# Side-chain replacements in an antibody Fv against a viral junction endonuclease

The site on the crossover junction endodeoxyribonuclease of Sulfolobus islandicus rod-shaped virus 1 mixes amides, carboxylates and exposed backbone with nonpolar side chains. A binder must cover the nonpolar surface while compensating polar groups for the water they lose. All structures and changes in binding described here are predicted, not measured.

Target: MNIRQSGKYYEYKTLEILEKNGFKALRIPVSGTGKQALPDLIATKNNTIYPIEVKSTSKDVVTVRNFQIEKLFKFCEIFNFCECHPLVTVYYKKYKIVIVYELSQDVRTKEKIKFKYGINS

Starting Fv: VH: QVQLQQSGPRLVRPSQTLSLTCAISGDSVSSTVAAWSWIRQSPSRGLEWLGRTYYRSRWYNDYAVSVKSRITVNPDTSRNQFTLQLNSVTPEDTALYYCARLGSSKKNPIAKYWGQGTLVTVSS VL: QSALTQPASVSGSPGQSITISCTGTSSDPRRMNYVTWYQQHPDKAPKVLLYYVFIHASGVSSRFSGSKSGNTASLTISGLQAEDQADYHCSSYDSNGEMVFGGGTKLTVL

This is the structural model for those sequences.
């Protein structure tokens, strides 16, 4: 297994894209407990906080489970003085592209959501 | 989920005041992360932001330079709504008027929620 | 001068990709880092597609993508479908800090 090509690699690629586009961003390293509701990245722009879950796939679709969605919204609940909008970033390896998706509150009740590239939404 | 419902007259005579109301459900007009705005659309000028009201420890208003002398946007906390008053209208104020909830961001806030639109004609 | 310039119309056939441009003034290209794209079908209010150049609003298909180079932001629609026929508006802020919109682009799907 190549750790360099796992989630850590795509987290740094996502940071690069965000910073190039006017975000201030940093990566949150994995904690020792593994029970913390921590996003992979945190970014800010225009007085808004963005907790981010980073995904990659060799397919045209990725599935994000409820616990991954919920941890981002719970992170936002810490910040009651500004807007906080959870994001999912998906690196589609086949196409070498990153798509950034905002989550809305209505997805918190879903077991899972799918992000599909290049086909019907 | 936020929903915005507009009401008000659709015909206004020149020199009179255009008045529209936007009722809010799913959020509060006193939200500290929203700015309650009016945007209009006409064939000649496209979409134009007109002004907003918002609460940040107190009430603030910002108005577009083009209408600043004629516009008032007021909150109504008891009815959970906000209003547009545009004085001294001319036929050039004929447009489709939208209320919108904008985010609290300073640079180009995002208009995620819009009312249904009210076509207001200014004609004698 | 106009704060944001868009082509008046573009067209494409189903399955093709099209691009709509939004060009600001050259004096401060940093305003283009805040471009938001709205889609508007006839008799409907505008709907956010992308904001801050490339972030997808909730539920927006990956067929829509955004980019920016210098003073121009671009909306690209891949795999064009009949329901993409609509008006598209870009927005940012002007020298007064006010929200401004481009003139709009009518997309026709042939």
């Amino acid at each position: 297994m190549n750790i360099r090509q796992s989630g850590k690699y795509y987290e740094y690629k996502t940071l690069e894209i965000l910073e190039k586009n006017g975000f201030k961003a940093l990566r949150i390293p994995v904690s020792g407990t593994g029970k913390q509701a921590l996003p992979d990245l945190i970014a800010t722009k225009n007085n808004t906080i963005y907790p981010i879950e980073v995904k990659s796939t060799s397919k045209d679709v990725v599935t994000v489970r409820n616990f991954q969605i919920e941890k981002l919204f719970k992170f936002c609940e810490i910040f009651n003085f500004c807007e906080c909008h959870p994001l999912v970033t998906v690196y589609y390896k086949k196409y070498k592209i990153v798509i950034v998706y905002e989550l809305s509150q209505d997805v918190r009740t879903k077991e899972k959501i799918k992000f599909k590239y290049g086909i019907n939404s | 989920q936020v929903q915005l419902q507009q009401s008000g007259p659709r015909l206004v005579r020149p020199s009179q005041t255009l008045s529209l109301t936007c009722a809010i459900s799913g959020d509060s007009v006193s939200s500290t992360v929203a700015a309650w705005s009016w945007i209009r659309q006409s064939p000649s000028r496209g979409l134009e932001w007109l002004g907003r009201t918002y609460y940040r420890s107190r009430w603030y208003n910002d108005y577009a330079v083009s209408v600043k002398s004629r516009i008032t946007v007021n909150p109504d906390t008891s009815r959970n709504q906000f209003t547009l008053q545009l004085n001294s209208v001319t036929p050039e104020d004929t447009a489709l008027y939208y209320c919108a909830r904008l985010g609290s961001s300073k640079k180009n806030p995002i208009a995620k929620y819009w009312g249904q639109g009210t076509l207001v004609t200014v004609s004698s | 001068q106009s704060a944001l310039t868009q082509p008046a119309s573009v067209s494409g056939s189903p399955g093709q990709s099209i691009t709509i441009s939004c060009t600001g003034t050259s004096s401060d290209p940093r305003r283009m880092n805040y471009v938001t794209w709205y889609q508007q079908h006839p008799d409907k209010a505008p709907k956010v597609l992308l904001y801050y150049v490339f972030i997808h609003a909730s539920g927006v298909s990956s067929r829509f993508s955004g980019s920016k180079s210098g003073n121009t932001a671009s909306l690209t629609i891949s795999g064009l479908q009949a329901e993409d026929q609509a008006d598209y508006h870009c927005s940012s802020y002007d020298s007064n800090g006010e929200m401004v919109f481009g003139g709009g682009t009518k997309l026709t799907v042939l």

The prefixes H: and L: mark the binder's heavy and light chains, and target residues have none. Numbering is sequential along each chain and follows no antibody scheme.

Round 1. H:S105R and H:K112F in CDR-H3 accompany L:N33D in CDR-L1. H:Ser105 hydrogen-bonds to Asn46 and Thr48, H:Lys112 forms a salt bridge with Glu102, and the L:Asn33 backbone bonds to Lys45. After these replacements, the binder is predicted to hold the target more loosely than the starting design does. H:Arg105 reaches Tyr50, Glu83 and His85 but leaves Asn46, and H:Phe112 forfeits the salt bridge. Either loss may matter.

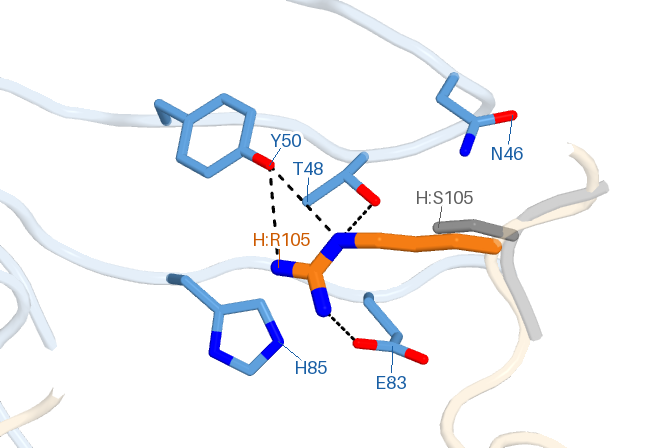
H:S105R beside Asn46, Thr48 and Glu83, with the old side chain gray, the new one orange and target residues blue. Throughout, dashed lines are the polar contacts of just the one model drawn; some don't hold up in repeat predictions, and the text doesn't count them.

Round 2. H:S104K replaces a CDR-H3 serine whose backbone bonds to Glu83. The computed outcome, against the starting design, is a loss. That bond persists and lysine adds one to the Phe81 backbone, perhaps too little to repay desolvating its charge.

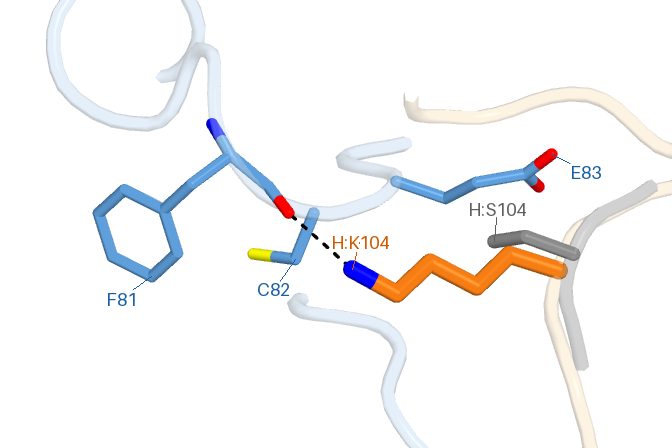
H:S104K beside Phe81, Cys82 and Glu83.

Round 3. L:N33W alters the Lys45 partner, and L:I55M a CDR-L2 residue resting on Phe23 and Val100. Under this pair, the modelled interface becomes neither stronger nor weaker, and neither is kept. Methionine adds Leu87, while tryptophan trades the Lys45 bond for contact with Asn21, so the effects may cancel.

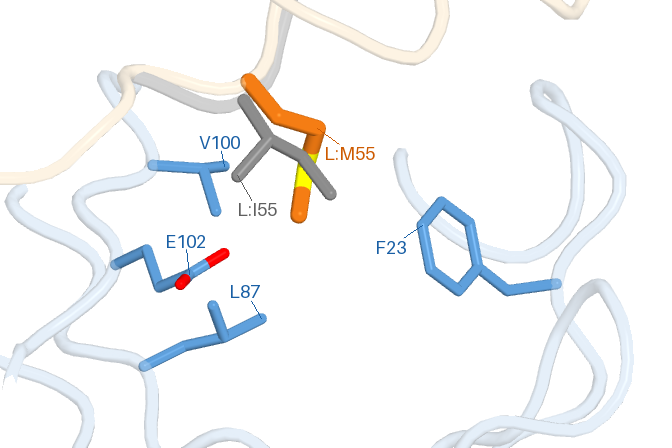
L:I55M among Phe23, Leu87 and Val100.

Round 4. H:S104N and H:S105N replace the serines that bond to Glu83, Asn46 and Thr48. The predicted hold is looser than the starting design's. The bonds survive and H:Asn104 adds a backbone bond to Asn47, so the contacts leave the loss unexplained.

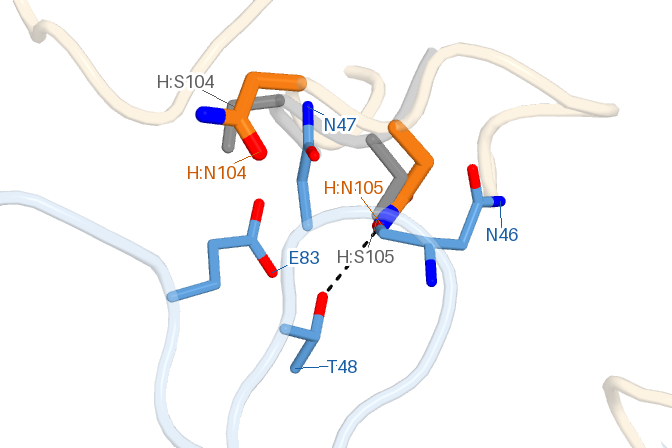
H:S104N and H:S105N near Asn46, Asn47, Thr48 and Glu83.

Round 5. H:S31N, at a CDR-H1 position without steady contact, joins H:S105N at Asn46 and Thr48 and L:N33D at Lys45. The computed outcome is a wash, and the starting design stays. These positions keep their contact patterns, suggesting that a small polar substitute for H:Ser105 can be tolerated.

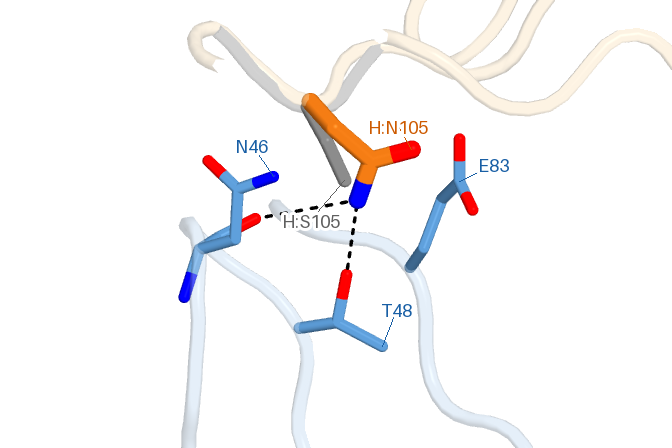
H:S105N near Asn46, Thr48 and Glu83.

Round 6. H:S105L replaces the partner of Asn46 and Thr48, and L:F54T a CDR-L2 ring lying against Asn21 and Val100. The interface is expected to weaken. The binder shifts, leucine finds no steady contact, and threonine retains only Val100. Lost hydrogen bonds and reduced packing may both contribute.

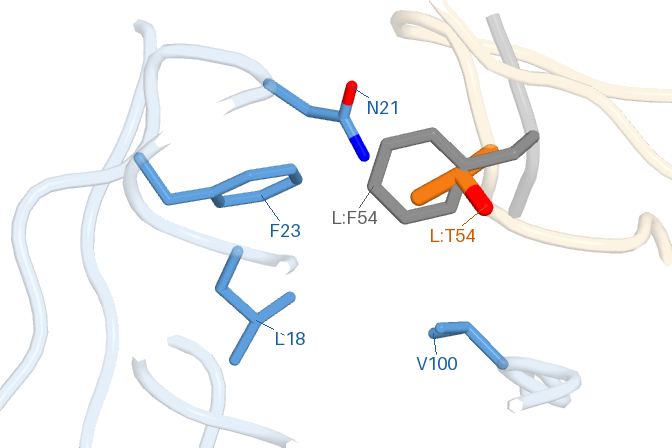
L:F54T near Asn21, Phe23 and Val100.

Round 7. H:R56K changes a CDR-H2 residue without steady contact, and L:N33D the residue whose backbone bonds to Lys45. The binder is predicted to hold on more tightly than the starting design, and both replacements carry forward. The contacts are unchanged. Aspartate may complement the charge of Lys45, but it also appears in rounds 1 and 5 without a gain, and neither replacement can be credited alone.

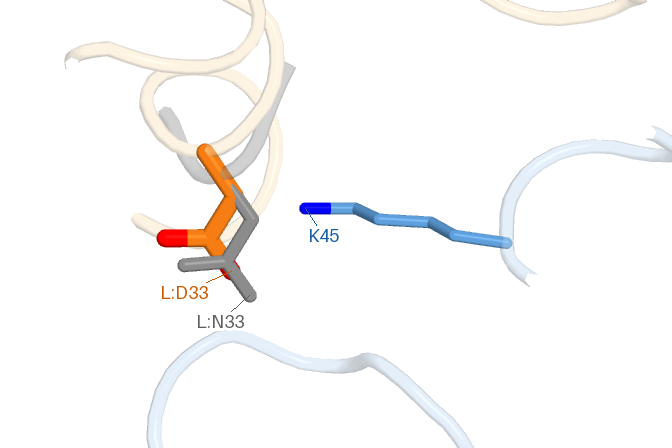
L:N33D beside Lys45.

Round 8. H:K106R, L:A57P and L:M99L replace, respectively, a backbone partner of Asn46, a residue grazing Glu102 and a CDR-L3 residue without steady contact. Against the best design so far, the computed outcome is a wash, and none is kept. H:Arg106 loses its Asn46 bond while H:Ser105 gains one, possibly in compensation. Proline and leucine add no contacts.

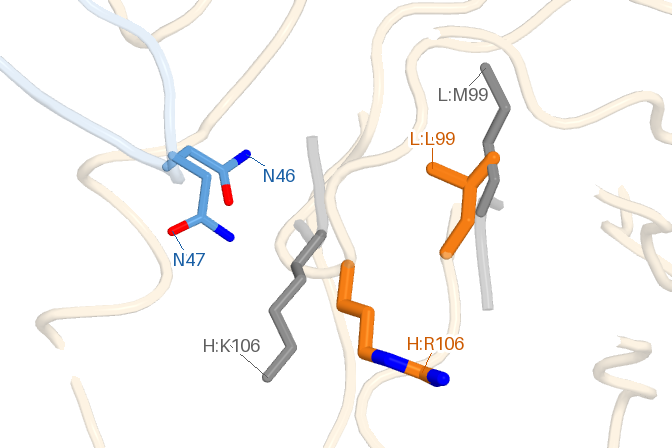
H:K106R and L:M99L, shown with Asn46 and Asn47.

Round 9. H:S105L removes a serine now bonding to Asn46, Thr48 and Glu83, while L:F54Y modifies the ring on Asn21 and Val100. The modelled interface becomes much weaker. Tyrosine keeps those contacts and bonds to the Ile17 backbone, whereas leucine merely rests against Asn46 and Asn47. The missing serine hydrogen bonds are the likelier cause.

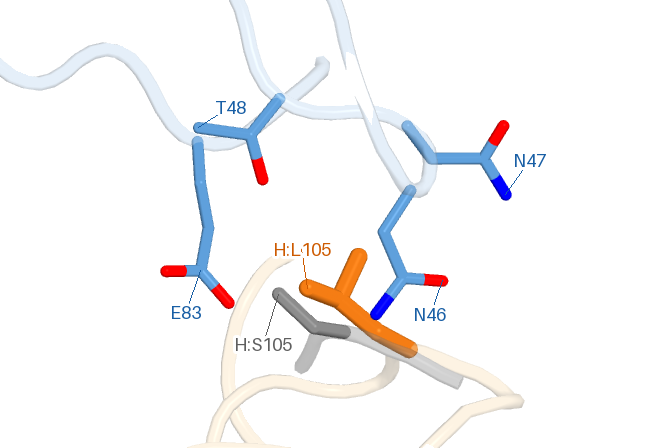
H:S105L near Asn46, Asn47, Thr48 and Glu83.

Round 10. H:G103P replaces a glycine grazing Glu83. L:H56R replaces a CDR-L2 histidine that contacts Ile99 and Tyr101 and pairs backbone to backbone with Val100 and Glu102. The predicted hold is far looser than that of the best design so far. Arginine keeps the pairing but loses Ile99. Proline may distort CDR-H3, since neighbouring H:Ser104 loses its Glu83 bond.

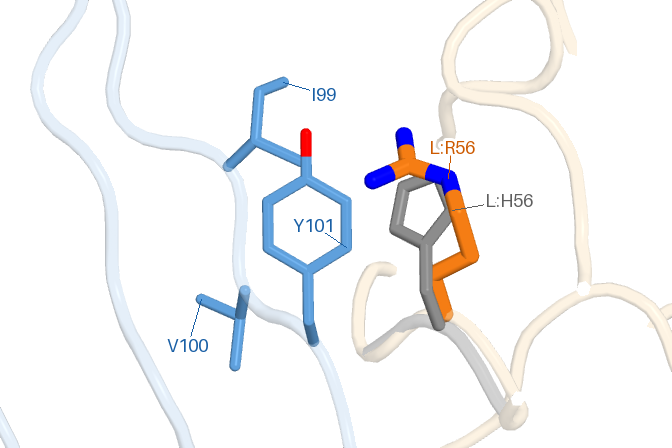
L:H56R beside Ile99, Val100 and Tyr101.

Round 11. H:S104I alone replaces the serine whose backbone bonds to Glu83. The computed outcome is a large loss. Isoleucine only brushes Glu83, and the bonds from H:Ser105 to Thr48 and L:Tyr52 to Asn46 disappear. A branched nonpolar side chain probably unsettles this polar loop.

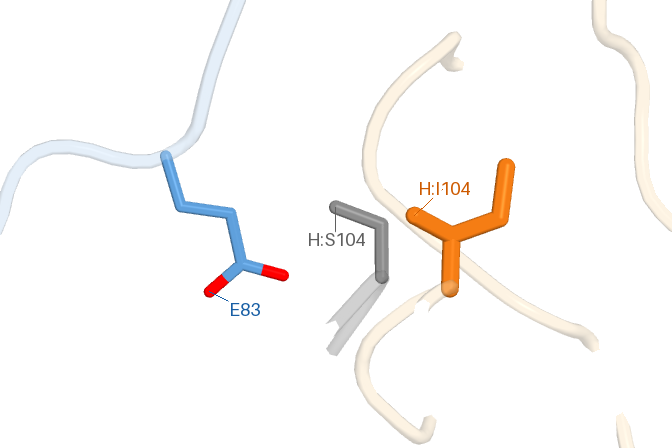
H:S104I beside Glu83.

Round 12. H:S104I and H:K107R alter backbone partners of Glu83 and Asn46, and L:F54S removes the ring on Asn21 and Val100. The interface is expected to become much weaker. Arginine preserves its bond, but isoleucine and serine scarcely reach their partners. Given round 11, isoleucine could suffice to explain the loss.

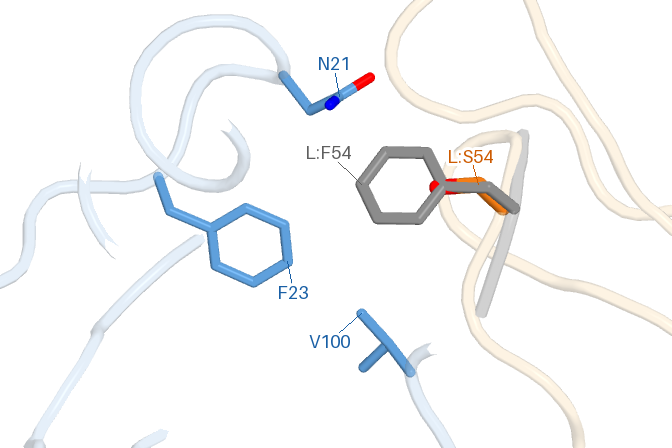
L:F54S near Asn21, Phe23 and Val100.

Round 13. L:H56L replaces the histidine lying along the strand from Ile99 to Glu102. The binder is predicted to hold on slightly more tightly than the best design so far, and leucine carries forward. Backbone pairing and the Tyr101 contact persist, and L:Ser62 takes over Ile99. The contacts offer no clear reason for the small gain.

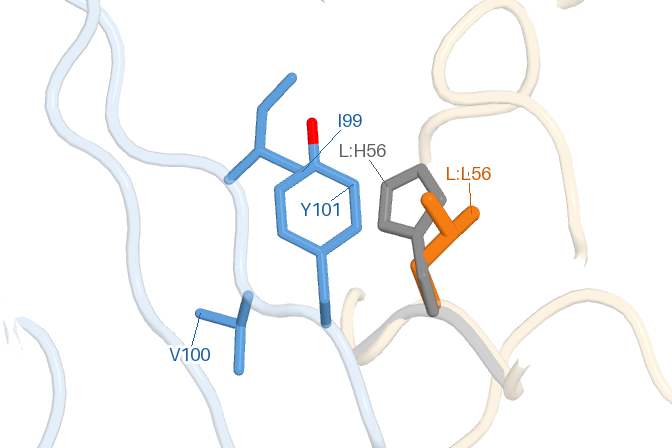
L:H56L beside Ile99, Val100 and Tyr101.

Round 14. H:S104N and H:S105R replace the serines bonded to Glu83, Asn46 and Thr48. Against the best design so far, the computed outcome is a loss. Asparagine makes no steady contact and arginine only leans on Asn47, suggesting that the larger pair fits poorly.

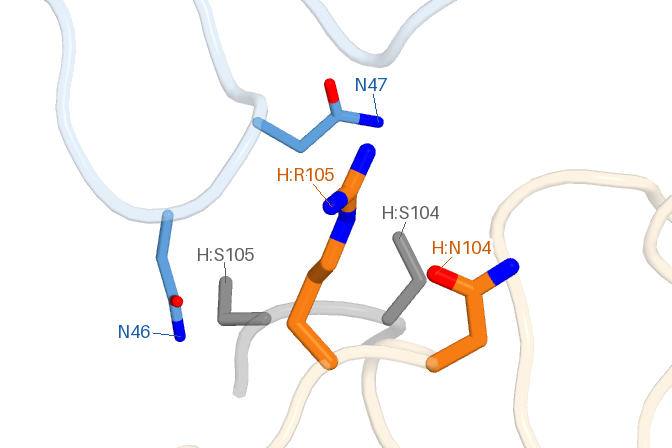
H:S104N and H:S105R near Asn46 and Asn47, with the old binder overlaid on the new pose.

Round 15. H:K106R replaces a lysine now grazing Asn46 and Asn47, H:K107H a backbone partner of Asn46, and L:F54G the ring on Asn21 and Val100. The modelled interface weakens. Both new heavy-chain residues bond to Asn46 through their backbones, but glycine hardly reaches Val100. Lost packing may contribute, as may bonds lost nearby to Glu83 and Thr48.

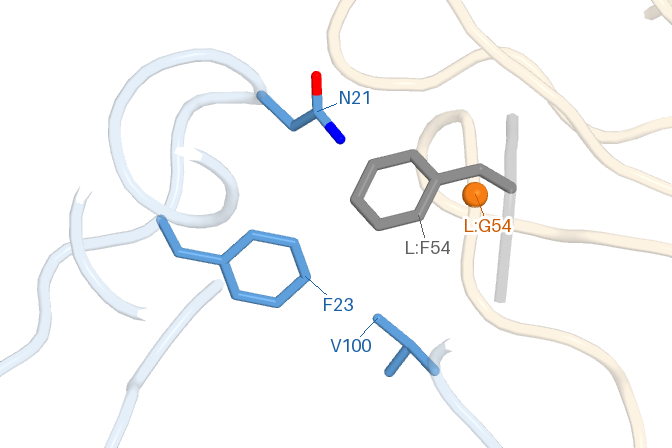
L:F54G near Asn21, Phe23 and Val100.

Round 16. H:S104N alters the backbone partner of Glu83, H:K112R the lysine paired with Glu102, and L:L56H the leucine on Tyr101. The predicted hold is tighter than that of the best design so far, and all three carry forward. Asparagine keeps the backbone bond, histidine regains Ile99, and arginine bridges Glu83 and Glu102 while bonding to His85. Its broad guanidinium group plausibly suits the two carboxylates, although its effect is not isolated.

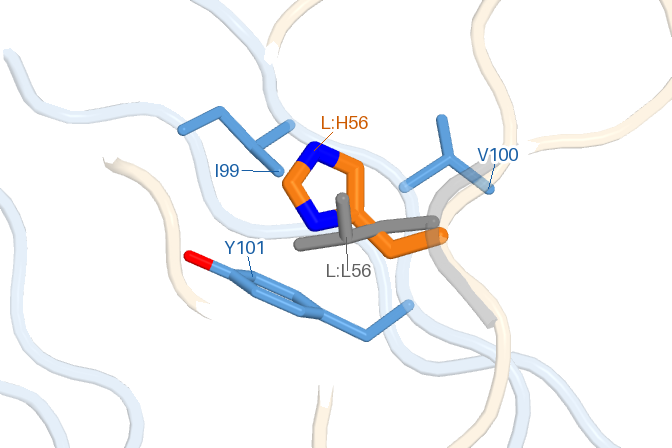
L:L56H beside Ile99, Val100 and Tyr101.

Round 17. H:S105T changes the serine bonded to Asn46, and H:R112H the arginine engaging Glu83, His85 and Glu102. The computed outcome is a large loss. Threonine still bonds to Asn46, but histidine, shorter and mostly neutral, makes neither salt bridge, which is probably the greater cost.

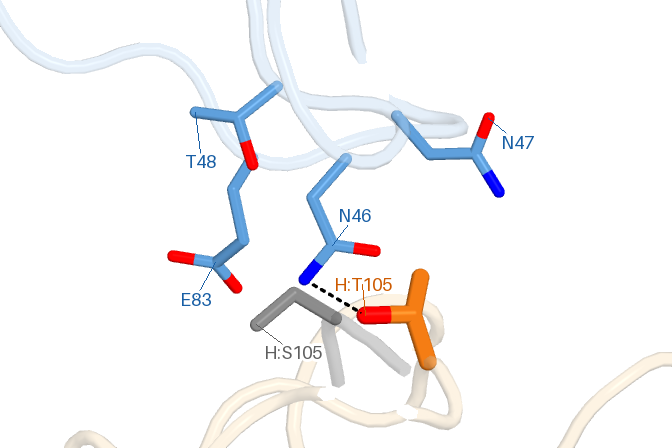
H:S105T near Asn46, Asn47, Thr48 and Glu83.

Round 18. H:K107Q replaces a backbone partner of Asn46, L:Y51R a framework tyrosine bonded to Glu102, and L:I55F the isoleucine on Phe23 and Val100. The interface is expected to become much weaker. Arginine pairs with Glu102 and phenylalanine broadens its contacts, but the binder shifts, glutamine only grazes Asn46, and CDR-H1 loses Asn80, Cys82 and Glu83. Added bulk may displace the heavy chain.

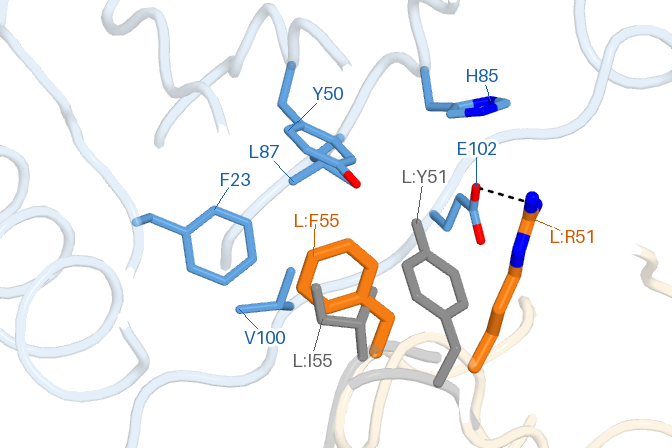
L:I55F and L:Y51R near Phe23, Tyr50, Leu87, Val100 and Glu102.

The best design overall comes from round 16 and carries H:R56K, H:S104N, H:K112R and L:N33D. Its predicted binding is far better than the starting design's, and its interface is modelled with confidence.

Final Fv: VH: QVQLQQSGPRLVRPSQTLSLTCAISGDSVSSTVAAWSWIRQSPSRGLEWLGRTYYKSRWYNDYAVSVKSRITVNPDTSRNQFTLQLNSVTPEDTALYYCARLGNSKKNPIARYWGQGTLVTVSS VL: QSALTQPASVSGSPGQSITISCTGTSSDPRRMDYVTWYQQHPDKAPKVLLYYVFIHASGVSSRFSGSKSGNTASLTISGLQAEDQADYHCSSYDSNGEMVFGGGTKLTVL

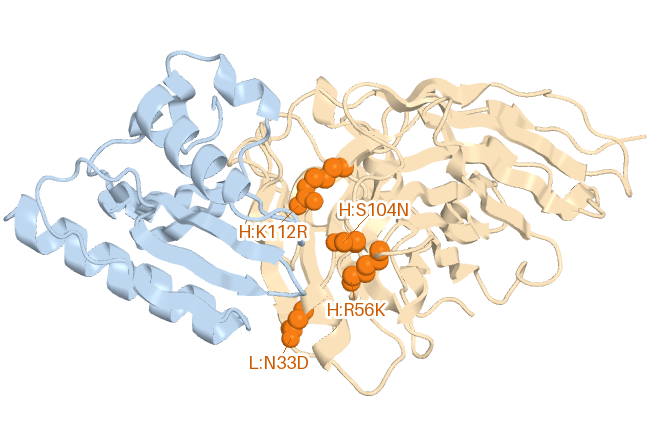
The final complex, with the target pale blue, the binder pale orange and side chains that differ from the start as orange spheres.

The predictions favor a polar CDR-H3 whose backbone meets Asn46 and Glu83. They prefer serine at H:105, serine or, in some combinations, asparagine at H:104, and a long cation at H:112, where arginine reaches both Glu83 and Glu102. In the light chain they favor tyrosines around Asn46 and Glu102, L:Phe54 and a medium-sized nonpolar residue at L:55 over Val100, and histidine or leucine at L:56, pairing with the target strand. L:Asp33 is supported together with H:Lys56.

The predictions disfavor isoleucine or lysine at H:104. From combined replacements only, they also disfavor leucine or arginine at H:105, proline at H:103, loss of charge at H:112 and small residues at L:54. Additional contacts alone do not ensure better predicted binding, particularly when existing CDR-H3 hydrogen bonds are lost.